Design review: a minibinder for a Nocardia C1q domain protein

A tyrosine on a surface loop, near strands bearing a histidine, an arginine and several hydrophobic side chains, marks this site on the C1q domain-containing protein of Nocardia farcinica. The binder, an 87-residue miniprotein, meets it with its second and third helices and the loop between them. All structures and outcomes here are computed predictions, untested by experiment.

Target sequence: MSDTDPVRQPKNNAEWARRTERRIEQRENPTAQRIGPWVLSASSEGHLIGSHVDGGSAIILRKPASGENDPDAITDSALPSVTATRSAAQSISSSGALVMFDGVAHEIGEWTGGLTTFDTMRVPETGVYDVSATAWFSAGGAYLHAVVLVDGVTRVGGRLYDAQGATTLPVLAMGQLALNAGQAVGLFVVAAGTSRNVGAASVFTTPIPTSLSLSMTSRSE

Starting binder: SHRIERLRRAVNRELDALAERLAGSERLSGLVAAAADFVENLGGHPAGQYLFDQVLEDIADLASPDDAEAIQRVADAGREFFESANQ

Predicted starting complex, target first:
Amino acid sequence: MSDTDPVRQPKNNAEWARRTERRIEQRENPTAQRIGPWVLSASSEGHLIGSHVDGGSAIILRKPASGENDPDAITDSALPSVTATRSAAQSISSSGALVMFDGVAHEIGEWTGGLTTFDTMRVPETGVYDVSATAWFSAGGAYLHAVVLVDGVTRVGGRLYDAQGATTLPVLAMGQLALNAGQAVGLFVVAAGTSRNVGAASVFTTPIPTSLSLSMTSRSE
Amino acid sequence: SHRIERLRRAVNRELDALAERLAGSERLSGLVAAAADFVENLGGHPAGQYLFDQVLEDIADLASPDDAEAIQRVADAGREFFESANQ
């Protein structure tokens, strides 16, 4: 009788195949791979990370946006951005209110869930964002505020007091914020004194709506 | 609650005193009235203290240095009120 370990022995062949498959899979699908002083790995969010033996790490490539545009998901994914607008008049008092947006000028990423009317948006990806808001109040003669809330907390605000009672005044709120995916963002507006409307600035030939814009400037983990 | 109402009355007393000091200026009087509106309408709202502090900063920027102590008394009373109301 020849060698007792023939290729057809199921128990020995199956064990050999499992060991070989595990070795091939580790070489073909590593969880981390070293290239000289660098280690390449995936972050918990799915980004490709490079870590250097002397310290320091960086995201080399970001995880592409899931499902959007892609049987060919090798391209750089677009940075999330959104501009929500309010064109219809919304009455605002000393108690304030979140702006109820009635339009979206653009949306890259899943901010609004496809809603046509909303007072909050969800940040689609963790990163650093430029935040810009313009609230058009229907009249001055009041102390006017616009504040960007993140999870109900004031982060960016602007204010204006116009004692002269000008018609149609903008209040601007601008800043740069580190935001986490899933955080709720809204625009809170207040008019101390008598009520005002917030909406589109109709004094221009092309009315300019109240808006909240967020644009990612850099991704982070 | 009785404590929140006591604190509200305290900040309103300091605002009334500040309003009397600043009555000669229409602009400063308007800002003090806005601060009073925030106490009345935004106790318990997470943005209330932020807005109150912003209006006090604007008052302080326009007022005389002689008014600084009166402004600080309003700020101290307001902080205690808004912190309690947001508990």
């Amino acid at each position: 009788m020849s060698d007792t370990d023939p290729v057809r022995q199921p128990k020995n062949n199956a064990e050999w195949a499992r060991r070989t498959e595990r070795r091939i899979e580790q070489r073909e699908n590593p969880t981390a791979q070293r290239i000289g002083p660098w280690v390449l790995s995936a972050s918990s969010e799915g980004h490709l990370i490079g870590s250097h033996v002397d310290g320091g790490s960086a995201i080399i490539l970001r995880k592409p946006a899931s499902g959007e545009n892609d049987p060919d998901a090798i391209t750089d994914s677009a940075l999330p951005s959104v501009t929500a607008t309010r064109s219809a008049a919304q009455s605002i008092s000393s108690s304030g209110a979140l702006v109820m947006f009635d339009g979206v000028a653009h949306e890259i990423g899943e901010w609004t869930g496809g809603l046509t009317t909303f007072d909050t948006m969800r940040v689609p990806e963790t990163g650093v964002y430029d935040v810009s808001a313009t609230a058009w109040f229907s009249a001055g003669g009041a102390y006017l505020h616009a504040v960007v809330l993140v999870d109900g907390v004031t982060r960016v605000g602007g204010r204006l007091y116009d004692a002269q009672g000008a018609t149609t005044l903008p209040v601007l709120a601008m800043g740069q914020l580190a935001l986490n995916a899933g955080q709720a963002v809204g625009l809170f507006v207040v008019a101390a004194g008598t009520s005002r409307n917030v909406g589109a600035a109709s004094v221009f030939t092309t009315p300019i709506p109240t808006s909240l814009s967020l644009s990612m400037t850099s991704r982070s983990e | 609650s009785h404590r929140i109402e006591r604190l509200r009355r305290a900040v309103n007393r300091e605002l009334d005193a500040l309003a009397e000091r600043l009555a000669g200026s229409e602009r400063l009087s308007g800002l003090v009235a806005a601060a009073a509106d925030f106490v009345e309408n935004l106790g318990g709202h997470p943005a209330g203290q932020y807005l109150f502090d912003q209006v006090l900063e604007d008052i302080a920027d326009l007022a005389s240095p002689d008014d600084a102590e009166a402004i600080q008394r309003v700020a101290d009373a307001g902080r205690e009120f808004f912190e309690s109301a947001n508990q």

Mutations are always in the binder, and each step is compared with the parent sequence, the best design up to that point.

Step 1. Asp58Glu lengthens an acidic side chain on helix 3 that lies against target Tyr143 and Arg159, hydrogen bonding to the tyrosine and forming a salt bridge with the arginine. The bottom line is far poorer predicted binding, with no reliable placement on the target. Since the charge is unchanged, the extra methylene probably puts the carboxylate out of register with its partners. Asp58 stays.

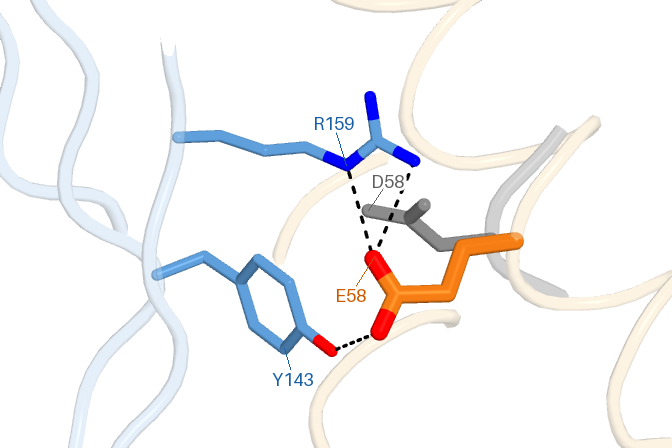
Asp58Glu beside target Tyr143 and Arg159, with the old side chain gray, the new one orange and target residues blue. Here and below, any dashes link polar atoms that lie close in one sampled model; the text goes by what most predictions agree on, which may be fewer bonds.

Step 2. Arg27Glu reverses the charge of a helix 2 residue resting against target Tyr161. It yields a binder expected to grip about as firmly as the parent sequence. Glu27 rests on the same ring, suggesting that the sign of the charge matters little here. The mutation is not kept.

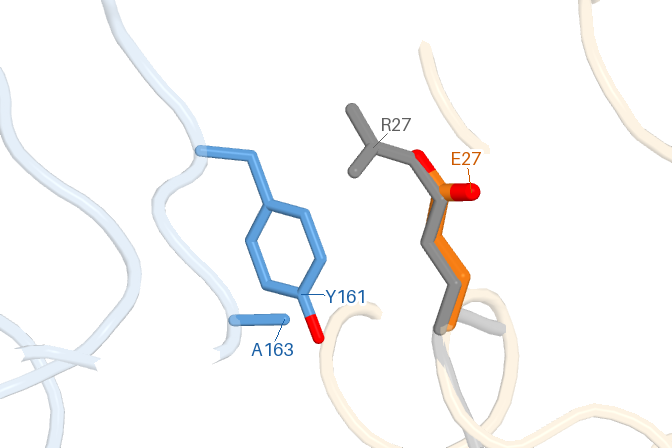
Arg27Glu with target Tyr161 and Ala163.

Step 3. Leu51Gln puts an amide in place of a helix 3 leucine that touches target His145 and Val190. In the prediction, this appears to compromise binding severely, leaving the binding mode uncertain. A likely cause is that a polar group gives up water in a largely nonpolar spot without adequate compensation. Leu51 stays.

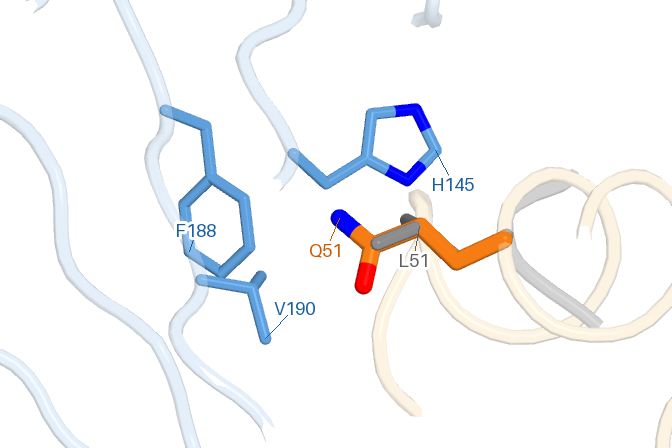
Leu51Gln with target His145, Phe188 and Val190.

Step 4. Arg27Val, Leu51Tyr and Asp58Tyr together alter the contacts with target Tyr161, with His145 and Val190, and with Tyr143 and Arg159, respectively. Modelled binding is greatly impaired, and no trustworthy complex emerges. Crowding at 51 and loss of the salt bridge at 58 are both plausible, but the effects cannot be separated. All three are dropped.

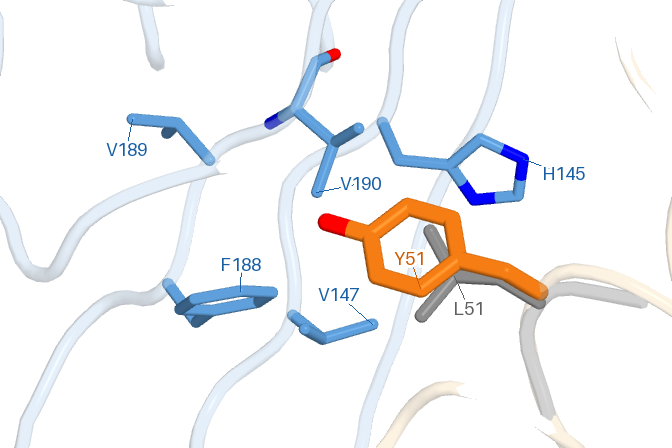
Leu51Tyr, with the variant overlaid on the earlier design's pose, beside target His145, Val147, Phe188, Val189 and Val190.

Step 5. Gln54Ser shortens a helix 3 residue that contacts target His145, hydrogen bonds to Arg159 and makes a backbone hydrogen bond with Tyr143. The variant roughly keeps its predicted affinity. Ser54 retains only packing against Arg159, while binder Pro46 picks up target Gly152. The glutamine's bonds may be worth little more than bonds to water, or the new contact may offset their loss. The parent sequence is unchanged.

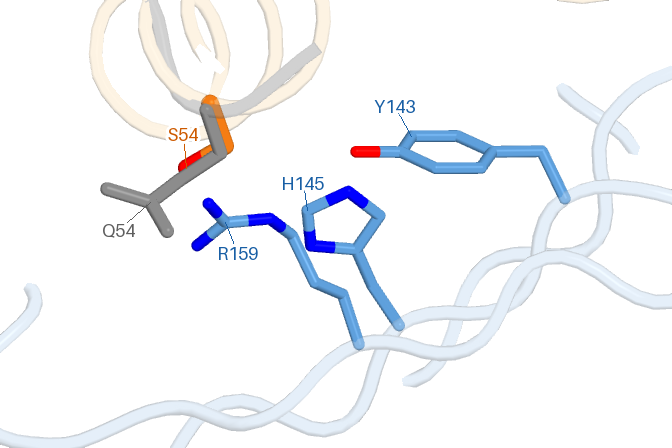
Gln54Ser with target Tyr143, His145 and Arg159.

Step 6. Gly30Glu and Asp37Gln both fall on helix 2, where the glycine only grazes target Tyr161 and the aspartate touches Ser94 and hydrogen bonds to the Gly193 backbone. The net result is improved predicted binding. Glu30 makes a hydrogen bond to Tyr161, Gln37 keeps the aspartate's contacts, and binder Gln54 loses its backbone bond with Tyr143. The new bond and the replacement of a helix-weakening glycine could explain the gain, though neither mutation is tested alone here. Both enter the parent sequence.

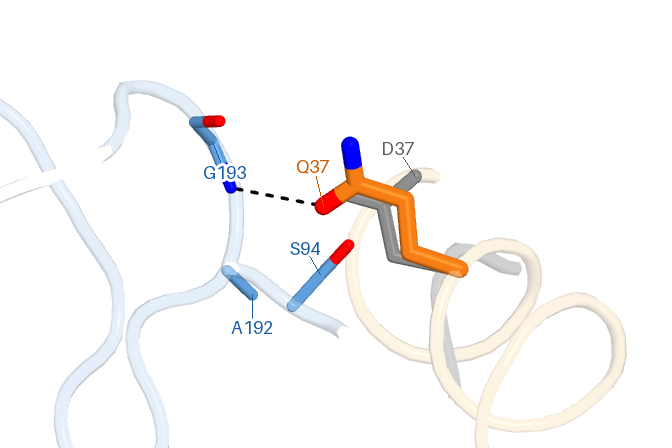
Asp37Gln with target Ser94, Ala192 and Gly193.

Step 7. Asn41Ala trims a helix 2 residue that hydrogen bonds to target Ser94 and also touches Ser95, while Ala47Phe enlarges a helix 3 residue facing Phe188. The pair yields a binder predicted to hold on far less firmly, with no dependable docking position. The missing hydrogen bond, a ring too large for the space, or both could be responsible. Neither is kept.

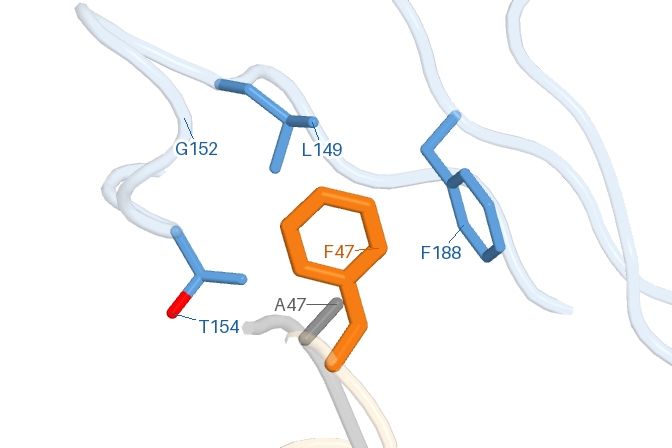
Ala47Phe with target Leu149, Gly152, Thr154 and Phe188.

Step 8. Glu30Ile makes the hydrogen-bonding partner of target Tyr161 hydrophobic. By computation, it appears to weaken binding. Ile30 lies against the tyrosine but cannot bond to it, and new packing of binder Gln37, Pro46 and Tyr50 on target Ala192, Gly152 and Gly157, respectively, does not make up the difference. A polar partner seems to suit Tyr161 better from this position, so Glu30 stays.

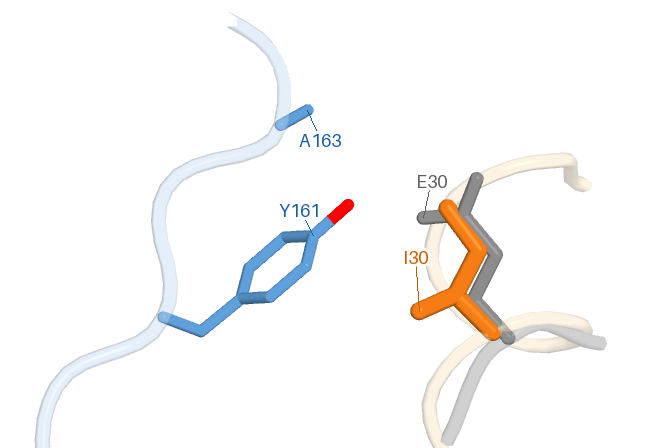
Glu30Ile with target Tyr161 and Ala163.

Step 9. Val55Gln replaces a compact helix 3 side chain that sits against target Tyr143. Predicted binding is badly impaired, and the binder finds no convincing position. The longer, polar glutamine probably spoils a close nonpolar fit with the ring. Val55 stays.

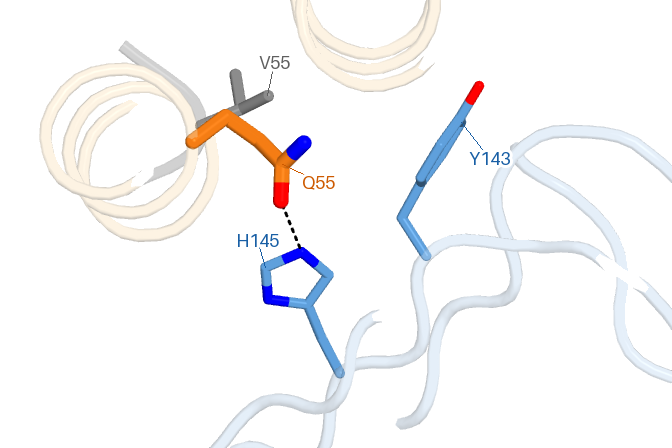
Val55Gln with target Tyr143 and His145.

Step 10. Asp58Gln neutralizes and lengthens the residue bridging target Tyr143 and Arg159. The variant loses much of its predicted affinity, and its placement is unreliable. An amide can hydrogen bond but cannot form a salt bridge. Together with step 1, this points to a need for aspartate's short reach, and probably its charge too. Asp58 stays.

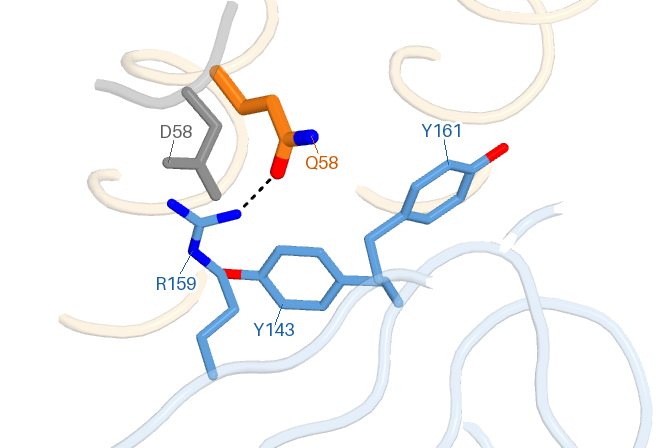
Asp58Gln with target Tyr143, Arg159 and Tyr161.

Step 11. Arg27Lys, Tyr50Ala and Asp58Ser change residues that meet target Tyr161, Val147 and Thr154, and Tyr143 and Arg159, respectively. The upshot is much poorer computed binding, without a credible complex. Losing the carboxylate is a likely cause given step 10, but removing the Tyr50 ring could also matter, and no mutation is isolated. None is carried forward.

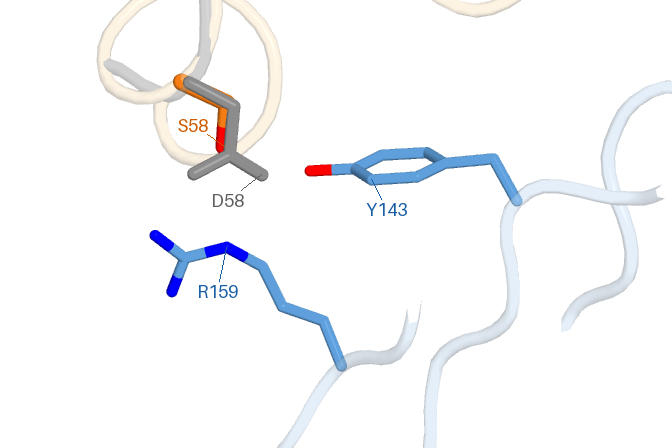
Asp58Ser, with the variant overlaid on the earlier design's pose, beside target Tyr143 and Arg159.

Step 12. Leu31Phe, Ala36Gln and Phe38His all lie on helix 2. The leucine touches target Tyr143 and Tyr161, the alanine has no consistent contact, and the phenylalanine lies against Tyr143, His145, Val190 and Ala192. The trio yields a binder expected to grip more firmly. Phe31 meets both tyrosines, Gln36 still makes no lasting contact, and His38 trades broad packing for a hydrogen bond to target His145. Binder Tyr50 now touches Gly157 and bonds to its backbone, Gln54 switches a hydrogen bond from Arg159 to His145, and Asn41 leaves Ser95. Aromatic packing and polar pairing around His145 may both help, but the credit belongs to the set, which joins the parent sequence.

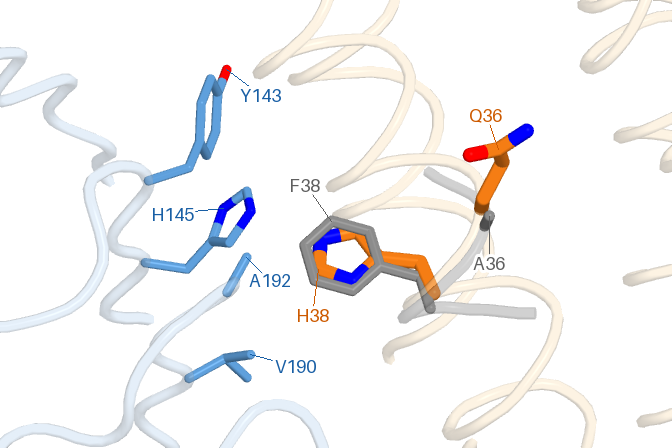
Phe38His and Ala36Gln with target Tyr143, His145, Val190 and Ala192.

Step 13. Leu51Val shrinks a side chain that now touches target His145 and Phe188. In the model, it appears to boost binding. Val51 keeps only the His145 contact, so the contacts alone do not explain the gain. A smaller group that stays nonpolar, unlike the glutamine of step 3, may let the helix settle more comfortably. Val51 is carried forward.

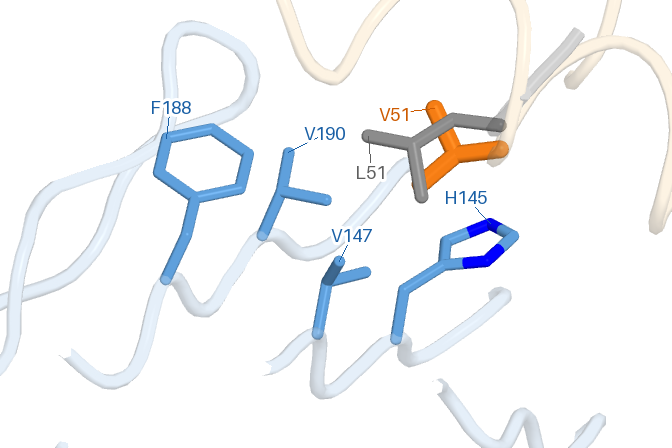
Leu51Val with target His145, Val147, Phe188 and Val190.

Step 14. Gln37Asp restores the starting residue where glutamine hydrogen bonds to the backbone of target Gly193. Predicted binding is improved. Asp37 keeps that bond and nestles against Ala192 and Gly193, and binder Gln54 regains its backbone bond with Tyr143. The shorter side chain may draw helix 2 closer to this loop. This also hints that Glu30 drove the gain in step 6, although the surrounding sequence has since changed. Asp37 is adopted.

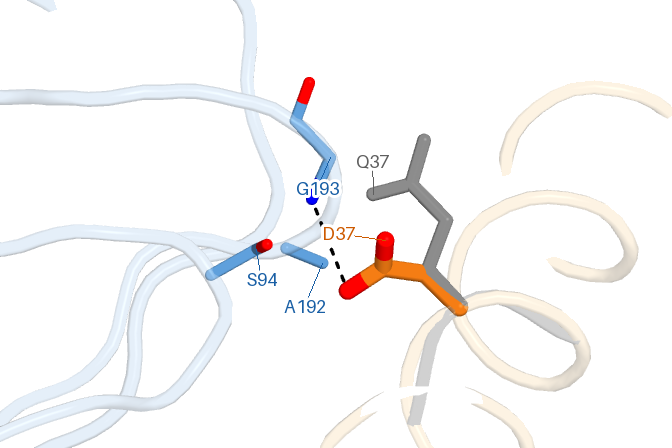
Gln37Asp with target Ser94, Ala192 and Gly193.

Step 15. Ala47Arg puts a long, charged side chain where alanine touches target Phe188. The variant loses predicted affinity. Arg47 reaches Leu149 and Thr154 as well as Phe188, but binder Glu30 loses its bond to Tyr161 and Pro46 parts from Gly152. The added bulk probably nudges the binder out of place, which would also fit the result with phenylalanine in step 7. Ala47 stays.

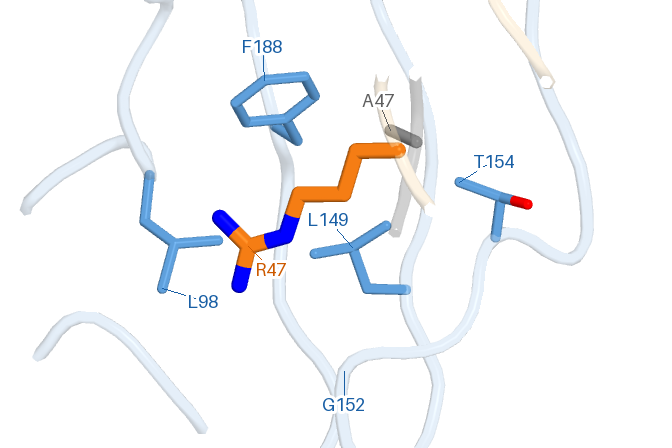
Ala47Arg with target Leu98, Leu149, Gly152, Thr154 and Phe188.

The best design is the one from step 14, which differs from the start by Gly30Glu, Leu31Phe, Ala36Gln, Phe38His and Leu51Val. It is predicted to bind far better than the starting binder, with a confidently modelled interface.

Final binder: SHRIERLRRAVNRELDALAERLAGSERLSEFVAAAQDHVENLGGHPAGQYVFDQVLEDIADLASPDDAEAIQRVADAGREFFESANQ

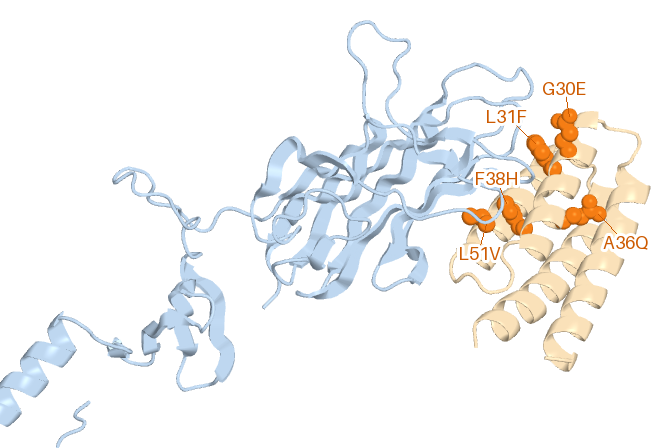
The whole final complex, with the target pale blue, the binder pale orange and the side chains that differ from the start as orange spheres.

The predictions favor a binder built around target Tyr143 and Arg159, with aspartate at binder position 58 engaging both and a compact nonpolar residue such as Val55 against the tyrosine. They favor valine at 51 beside target His145 and alanine at 47 against Phe188. On helix 2, they prefer glutamate at 30 for target Tyr161 and aspartate at 37 for the Gly193 backbone. Phe31 against the tyrosines and His38 bonded to target His145 are supported only as part of a group. Binder Asn41 and Tyr50 are sensible to retain, though neither is changed alone, and the Glu57 salt bridge to target Arg159 is untested. Positions 27 and 54 each tolerate the one mutation tried singly, early in the series. The predictions argue against lengthening or neutralizing Asp58, putting glutamine at 51 or 55, making position 30 hydrophobic, or adding bulk at 47.